The target is the ribonuclease P protein component from the Patescibacteria group.

Target sequence: MLPKKQRIKKGDFAELIRSGRSFYSPNLTLRAMKDNREVKTKSLMAVVVSKKVATKAVTRNFLKRRLKYALVKKSKELRNGFLIAFWLKKDLSKTKYADFEAEVVALLKQANLLNA

Starting nanobody (VHH), numbered sequentially along the chain: QVQLQESGGGLVQAGGSLRLSCTTSGFTISDADHSWFRQAPGEEREFVGAIIAGIGYTYYADSVKGRFTISRDNAKNTFYLQMNSLKTEDTAVYYCAARTNSTGPVDRLSYYNYWGQGTQVTVSS

Modelled complex:
């Protein structure tokens, strides 16, 4: 579960939509930008699973939890000072967690959001 | 070859509604950021609203928020601008635009590389 202090707030999410840069994988979209308002703070995060991806709320909550869990596992490796959001494109409830996590990590690398 | 074509402009009384269409060819509309801009006589072209590639989120200028709605129909490769509660200040040539990369703010006209020819909207009192 994402810590409350690492969650994107409504105003920050609107700015991420306006000015962010998108990165794509087969099942995920990552959108990210520098948080120009605060330097040297932890990155803020959001995860999105729409009804279009999964019609049942229990399925959407399961997918959100898996995505949040993967992000928490990588939280110490994330660069500071970014707004980061993930969108799930497909229902991955039957996918191995390891494959799911690998796709998340690949997007973070593609976006240059991981420390060396 | 990418082409954008607006339609649906015309004359409407204040308080009325009008729907503009932007038909695209040469790319899949869900793969690009799409926006509407408008230009009143003697004014600079200004941002109206955008829909973000892939994620489908919309973003609007404050002057139209709550009155205008952007949507898309992927099967028709078409974007729409639904304009409600029209005011005389909404009179302008309306342009659709697209970009295939997500670099920079969606509300800056300099970041768009594909443009339609424009359609006139006139709101009479």
């Amino acid at each position: 579960m994402l810590p409350k202090k690492q969650r994107i707030k409504k105003g920050d999410f609107a700015e991420l939509i306006r000015s962010g840069r998108s990165f794509y994988s087969p099942n995920l979209t990552l959108r990210a930008m520098k948080d120009n308002r605060e330097v040297k703070t932890k990155s803020l995060m959001a995860v999105v699973v729409s009804k279009k991806v999964a019609t049942k709320a229990v399925t959407r909550n399961f997918l959100k939890r898996r995505l949040k869990y993967a992000l928490v596992k990588k939280s110490k490796e994330l660069r500071n000072g970014f707004l980061i959001a993930f969108w799930l494109k497909k229902d991955l409830s039957k996918t191995k967690y390891a494959d799911f996590e690998a796709e998340v990590v690949a997007l973070l690398k593609q976006a240059n959001l991981l420390n060396a | 070859q990418v082409q954008l074509q607006e339609s649906g402009g015309g004359l409407v009384q204040a308080g009325g509604s009008l729907r503009l269409s932007c038909t695209t060819s040469g790319f899949t509309i869900s793969d690009a950021d799409h926006s509407w801009f408008r230009q009143a006589p003697g004014e600079e072209r200004e941002f109206v609203g955008a829909i973000i590639a892939g994620i489908g989120y919309t973003y609007y200028a404050d002057s139209v928020k709550g009155r205008f709605t952007i949507s898309r129909d992927n099967a028709k490769n078409t974007f729409y601008l639904q304009m409600n509660s029209l005011k005389t200040e909404d009179t302008a040539v309306y342009y659709c635009a697209a970009r295939t990369n997500s670099t920079g703010p969606v509300d800056r006209l300099s970041y768009y590389n594909y443009w339609g020819q424009g359609t006139q909207v006139t709101v009479s009192s």

All structures and binding outcomes here are predictions from computed models of the interface, not measurements.

## Step 1: position 102

With threonine in place of the binder's Ser102, the variant is predicted to bind about as strongly as the starting design, which remains the incumbent. In CDR3, the serine hydrogen-bonds to the backbone of target Ser22, whereas threonine only grazes target Gly20. That bond therefore seems to contribute little here.

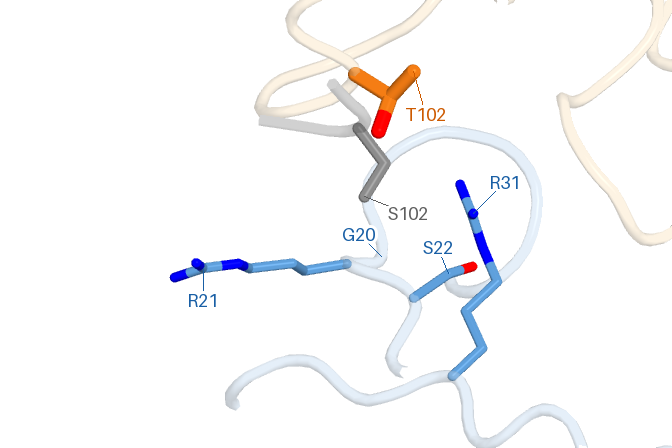
Threonine (orange) in place of Ser102 (gray), with target Gly20, Arg21, Ser22 and Arg31 in blue. Each close-up shows one of several predicted models, with close polar atoms joined by dashes; the description keeps to bonds found in a majority of the models.

## Step 2: position 55

Putting leucine in place of Ile55 loosens the incumbent's predicted grip, and the change is dropped. This CDR2 isoleucine rests against Thr29 and Trp87 on the target's strands, while leucine cannot be placed reliably. The side chains are equal in size and both hydrophobic, so shape may be what matters.

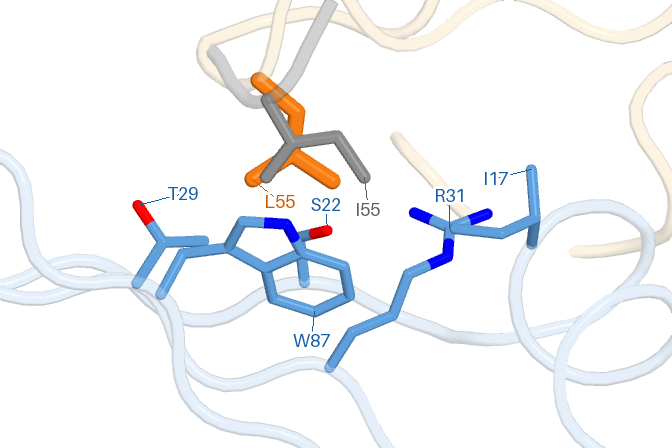
Leucine in place of Ile55, with target Thr29, Arg31 and Trp87.

## Step 3: positions 53 and 59

Per the model, aspartates in place of Ala53 and Tyr59 probably lower affinity sharply, so neither is kept. In the incumbent's CDR2, Ala53 brushes target Tyr24 and Tyr59 lies against target Arg18. Neither aspartate has a dependable modelled position, and their effects cannot be separated here.

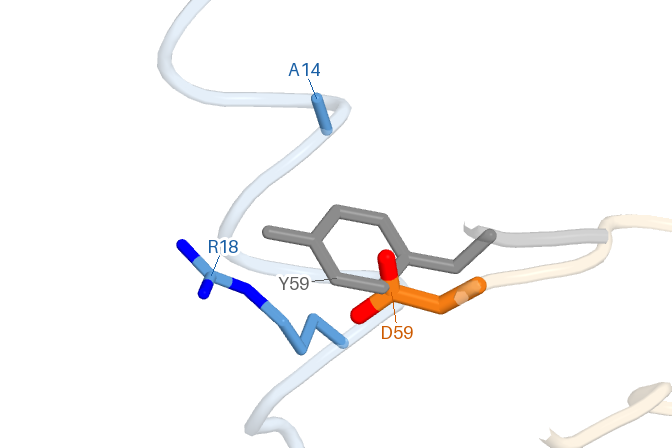
Aspartate in place of Tyr59, with target Ala14 and Arg18.

## Step 4: position 54

The variant with aspartate in place of Gly54 is predicted to bind more strongly than the incumbent, and replaces it. Glycine makes no lasting contact from this CDR2 position. Aspartate sits against target Tyr24, hydrogen-bonds to target Thr29 and forms a salt bridge with Lys89 in a target loop. The binder's Ile52 also gains contact with target Arg31. The benefit plausibly comes from bringing a carboxylate within reach of both a hydroxyl and a positive charge.

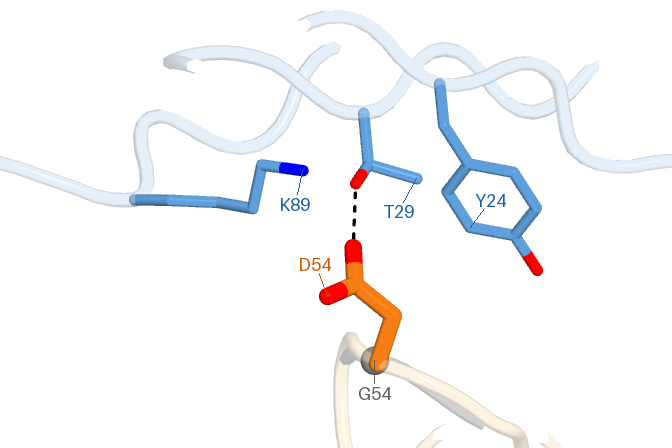
Aspartate in place of Gly54, with target Tyr24, Thr29 and Lys89.

## Step 5: positions 55, 57, 102 and 105

Introducing methionine in place of Ile55, threonine in place of Tyr57, tyrosine in place of Ser102 and glutamine in place of Pro105 greatly weakens the modelled grip. The incumbent stays. Its Ile55 and Tyr57 together cover target Phe13, Ile17, Thr29 and Trp87, while Ser102 and Pro105 meet target Ser22 and Arg18, respectively. The replacements' positions are all uncertain, and no single change can be blamed.

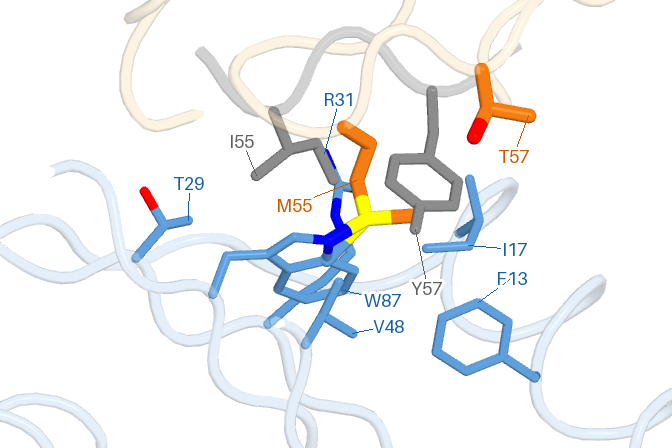
Methionine in place of Ile55 and threonine in place of Tyr57, with target Phe13, Ile17, Thr29 and Trp87.

## Step 6: position 59

On its own, aspartate in place of Tyr59 is expected to lower affinity steeply, and it is discarded. Aspartate still touches Arg18 on the target's helix but forms no salt bridge, and the binder's Pro105 and Asp107 lose their packing against that arginine. The broad aromatic ring may hold Arg18 where CDR3 can reach it, which a short acid apparently cannot do despite its complementary charge.

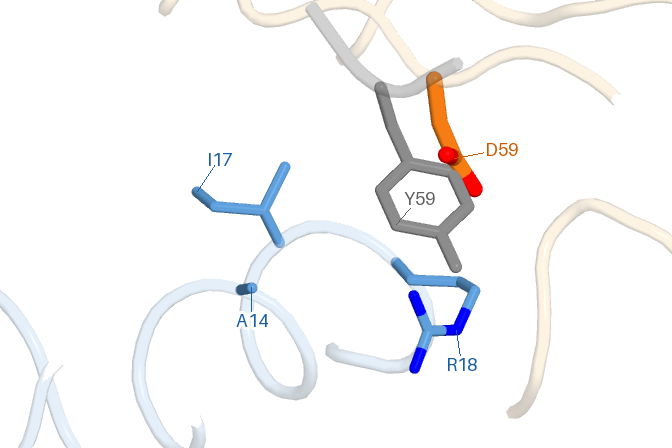
Aspartate in place of Tyr59, with target Ala14, Ile17 and Arg18.

## Step 7: positions 107 and 113

With serines in place of Asp107 and Asn113, the variant is computed to bind more strongly and becomes the incumbent. Neither CDR3 serine has a steady target contact, nor does the original Asn113. The salt bridge from Asp107 to target Arg18 goes, along with the packing of Asp107 and Pro105 there and Ser102's bond to target Ser22.

In exchange, binder Asp33 forms a salt bridge with target Arg31, and binder Ala53 and Asp54 settle against target Tyr24 and Thr29. A shift toward the target's strands may explain the gain, but neither change can be credited alone.

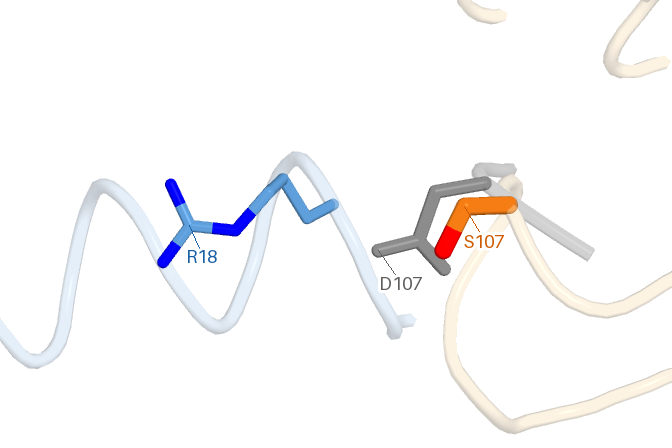
Serine in place of Asp107, with target Arg18.

## Step 8: positions 34 and 54

Giving the incumbent asparagine in place of His34 and glycine in place of Asp54 loosens its predicted grip severely, and both changes are rejected. His34, in CDR1, has no stable target contact, and neither new residue is placed with confidence. Losing Asp54's interactions with target Tyr24, Thr29 and Lys89 is the likely cause given step 4, though the change at 34 may contribute.

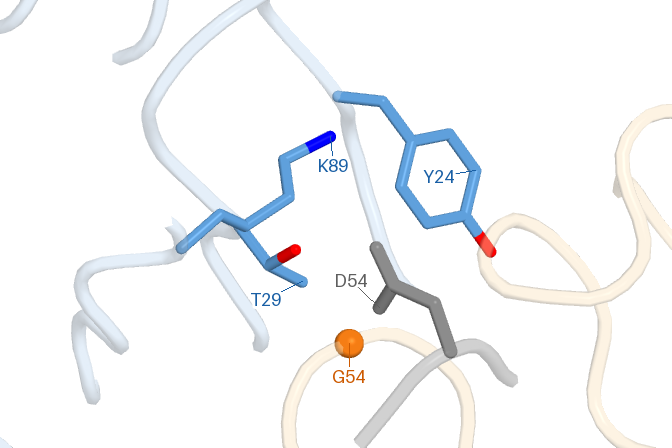
Glycine in place of Asp54, with target Tyr24, Thr29 and Lys89.

## Step 9: position 57

According to the model, asparagine in place of Tyr57 probably cuts affinity by a large margin, so the incumbent stands. The CDR2 tyrosine lies against target Phe13, Ile17 and Trp87 and hydrogen-bonds to that tryptophan. Asparagine finds no well-defined position. In this sequence context, a small polar group seems unable to replace the ring on a mostly hydrophobic patch.

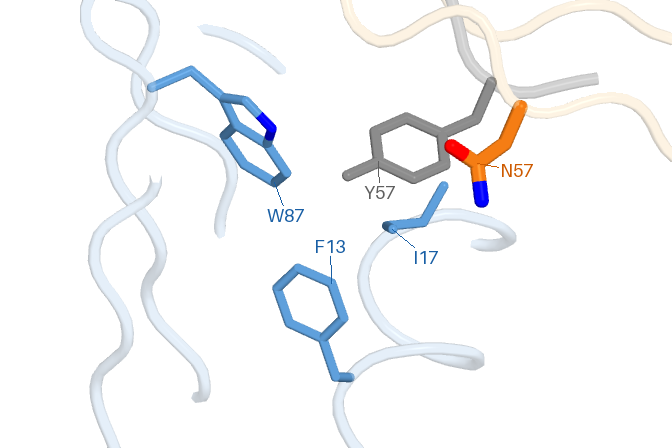
Asparagine in place of Tyr57, with target Phe13, Ile17 and Trp87.

## Step 10: position 105

The variant carrying glutamine in place of Pro105 is predicted to bind less strongly than the incumbent and is set aside. Proline only skims target Arg18 and Ser19, and glutamine touches these and target Glu15 just as lightly. However, binder Arg99 loses a hydrogen bond to the backbone of target Gly20, suggesting that proline's rigidity helps shape CDR3.

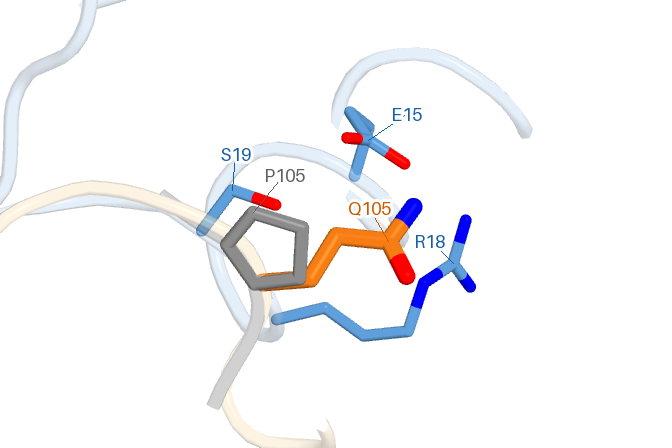
Glutamine in place of Pro105, with target Glu15, Arg18 and Ser19.

## Step 11: position 55

Using valine in place of Ile55 weakens the computed grip, so isoleucine stays. The shorter side chain still reaches target Trp87 but no longer target Thr29. Binder Tyr57 loses its hydrogen bond to Trp87, while binder Asp31 gains a backbone hydrogen bond to target Tyr24. Together with the leucine result, this suggests that both isoleucine's length and its branching matter.

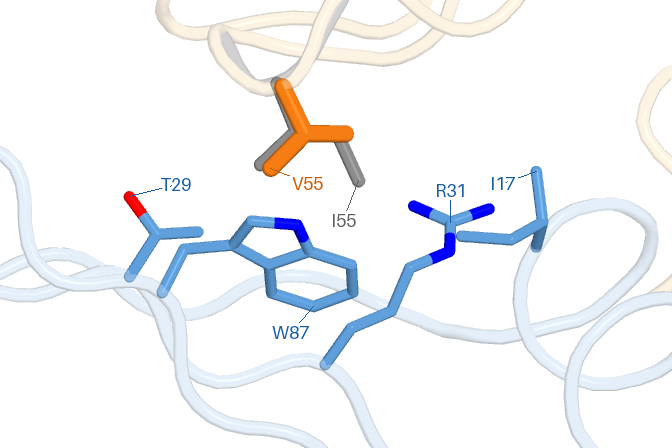
Valine in place of Ile55, with target Ile17, Thr29, Arg31 and Trp87.

## Step 12: positions 31, 57, 101 and 107

Per the model, combining glutamine in place of Asp31, asparagine in place of Tyr57, and aspartates in place of Asn101 and Ser107 probably boosts affinity. All four pass into the new incumbent.

Asp107 regains its packing and salt bridge with target Arg18, Pro105 returns to that arginine, and Ser102 again bonds to the backbone of target Ser22. Asn57 keeps the contacts with target Ile17 and Trp87, including the hydrogen bond, but not with Phe13. Position 31 in CDR1 leaves target Tyr24, position 101 in CDR3 loses a hydrogen bond to target Arg21, and the contacts gained in step 7 disappear.

The asparagine that is so costly in step 9 is thus tolerated in this company. Renewed anchoring on Arg18 may compensate, but no variant isolates the cause.

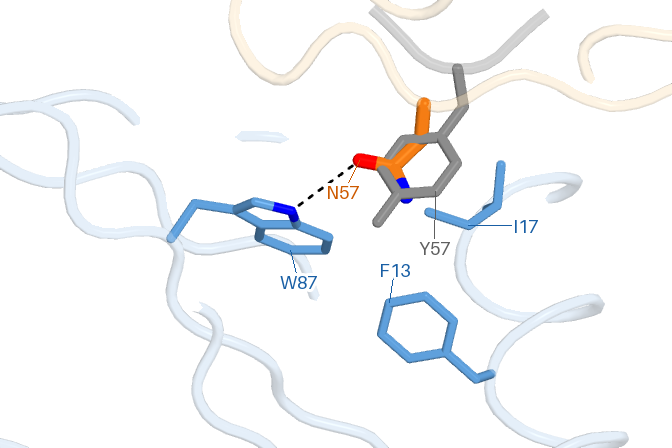
Asparagine in place of Tyr57, with target Phe13, Ile17 and Trp87.

## Step 13: positions 55, 105, 106 and 107

With tryptophan in place of Ile55, histidine in place of Pro105, glutamate in place of Val106 and lysine in place of Asp107, predicted binding is far weaker, and the incumbent is retained. Its residues 105 to 107 all engage target Arg18, with Val106 making a backbone-to-backbone hydrogen bond. None of the replacements can be located reliably. Lysine might repel Arg18, and tryptophan might crowd target Thr29 and Trp87, but both ideas are conjecture.

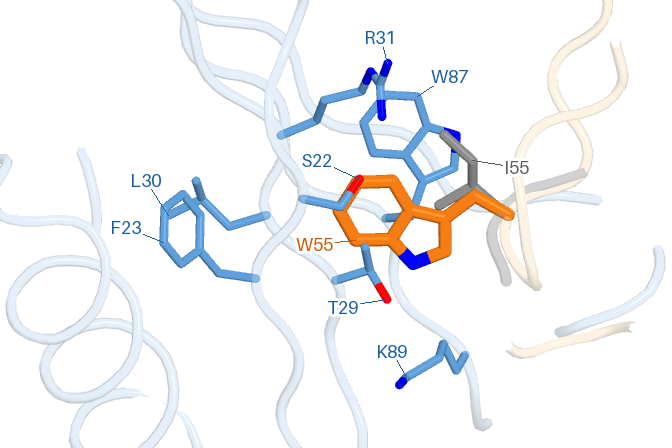
Tryptophan in place of Ile55, laid onto the incumbent's pose, with target residues including Thr29, Arg31 and Trp87.

## Step 14: positions 57, 102, 105 and 107

Grafting tyrosines in place of Asn57, Ser102, Pro105 and Asp107 onto the incumbent greatly loosens its predicted grip, and none is kept. Tyr57 recovers target Phe13, and Tyr105 lies against target Glu15 and Ser19, hydrogen-bonding to the glutamate. Binder Gln31 and Ala53 gain contact with target Tyr24, and binder Asp33 pairs with target Arg31.

However, positions 105 and 107 release target Arg18, and position 102 trades its hold on target Arg21 and Ser22 for glancing contact with Gly20 and Arg21. The new contacts apparently fail to offset these CDR3 losses.

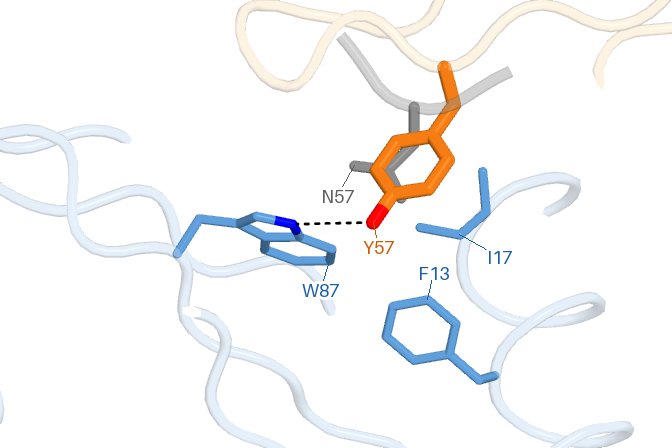
Tyrosine in place of Asn57, with target Phe13, Ile17 and Trp87.

## Step 15: positions 55, 57, 105 and 108

Alanine in place of Ile55, tyrosine in place of Asn57, arginine in place of Pro105 and serine in place of Arg108 are together expected to lower affinity sharply, leaving the incumbent unchanged. The model gives no trustworthy placement for them. Removing binder Arg108 could ease repulsion from nearby target Arg18, but Arg105 would put a positive charge where proline meets that same residue. Alanine is also probably too short to span target Thr29 and Trp87.

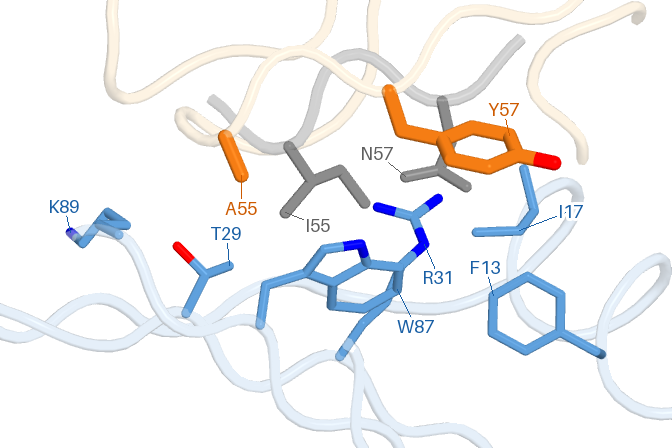
Tyrosine in place of Asn57 and alanine in place of Ile55, with target Phe13, Ile17, Thr29 and Trp87.

## The resulting design

The best design overall comes from step 12. It has a confidently modelled interface and is predicted to bind far more strongly than the start, from which it differs by Gln31, Asp54, Asn57, Asp101 and Ser113.

Final sequence: QVQLQESGGGLVQAGGSLRLSCTTSGFTISQADHSWFRQAPGEEREFVGAIIADIGNTYYADSVKGRFTISRDNAKNTFYLQMNSLKTEDTAVYYCAARTDSTGPVDRLSYYSYWGQGTQVTVSS

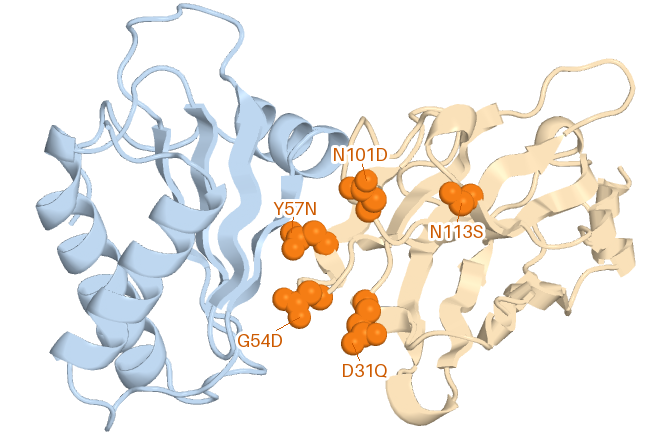
The whole final complex, with the target pale blue, the binder pale orange and the side chains that differ from the start as orange spheres.

## What this target wants from a binder

In CDR2, the predictions favor aspartate at 54, facing target Tyr24, Thr29 and Lys89, the only change shown to help on its own. They favor isoleucine at 55, against target Thr29 and Trp87, where even leucine and valine fare worse. Position 57 meets target Ile17 and Trp87 and can hydrogen-bond as either tyrosine or asparagine, though asparagine succeeds only alongside other changes.

Around target Arg18, they favor tyrosine at 59 and proline at 105, accompanied in the best design by the backbone bond from Val106 and the salt bridge from Asp107. That bridge is not indispensable, since a design without it also improves on its predecessor.

The predictions argue against trading the ring at 59 for an acid merely because an arginine is near. Combinations that put bulky or positive side chains at 105 and 107 also fare poorly, even when they add contacts elsewhere, although the individual effects remain unresolved.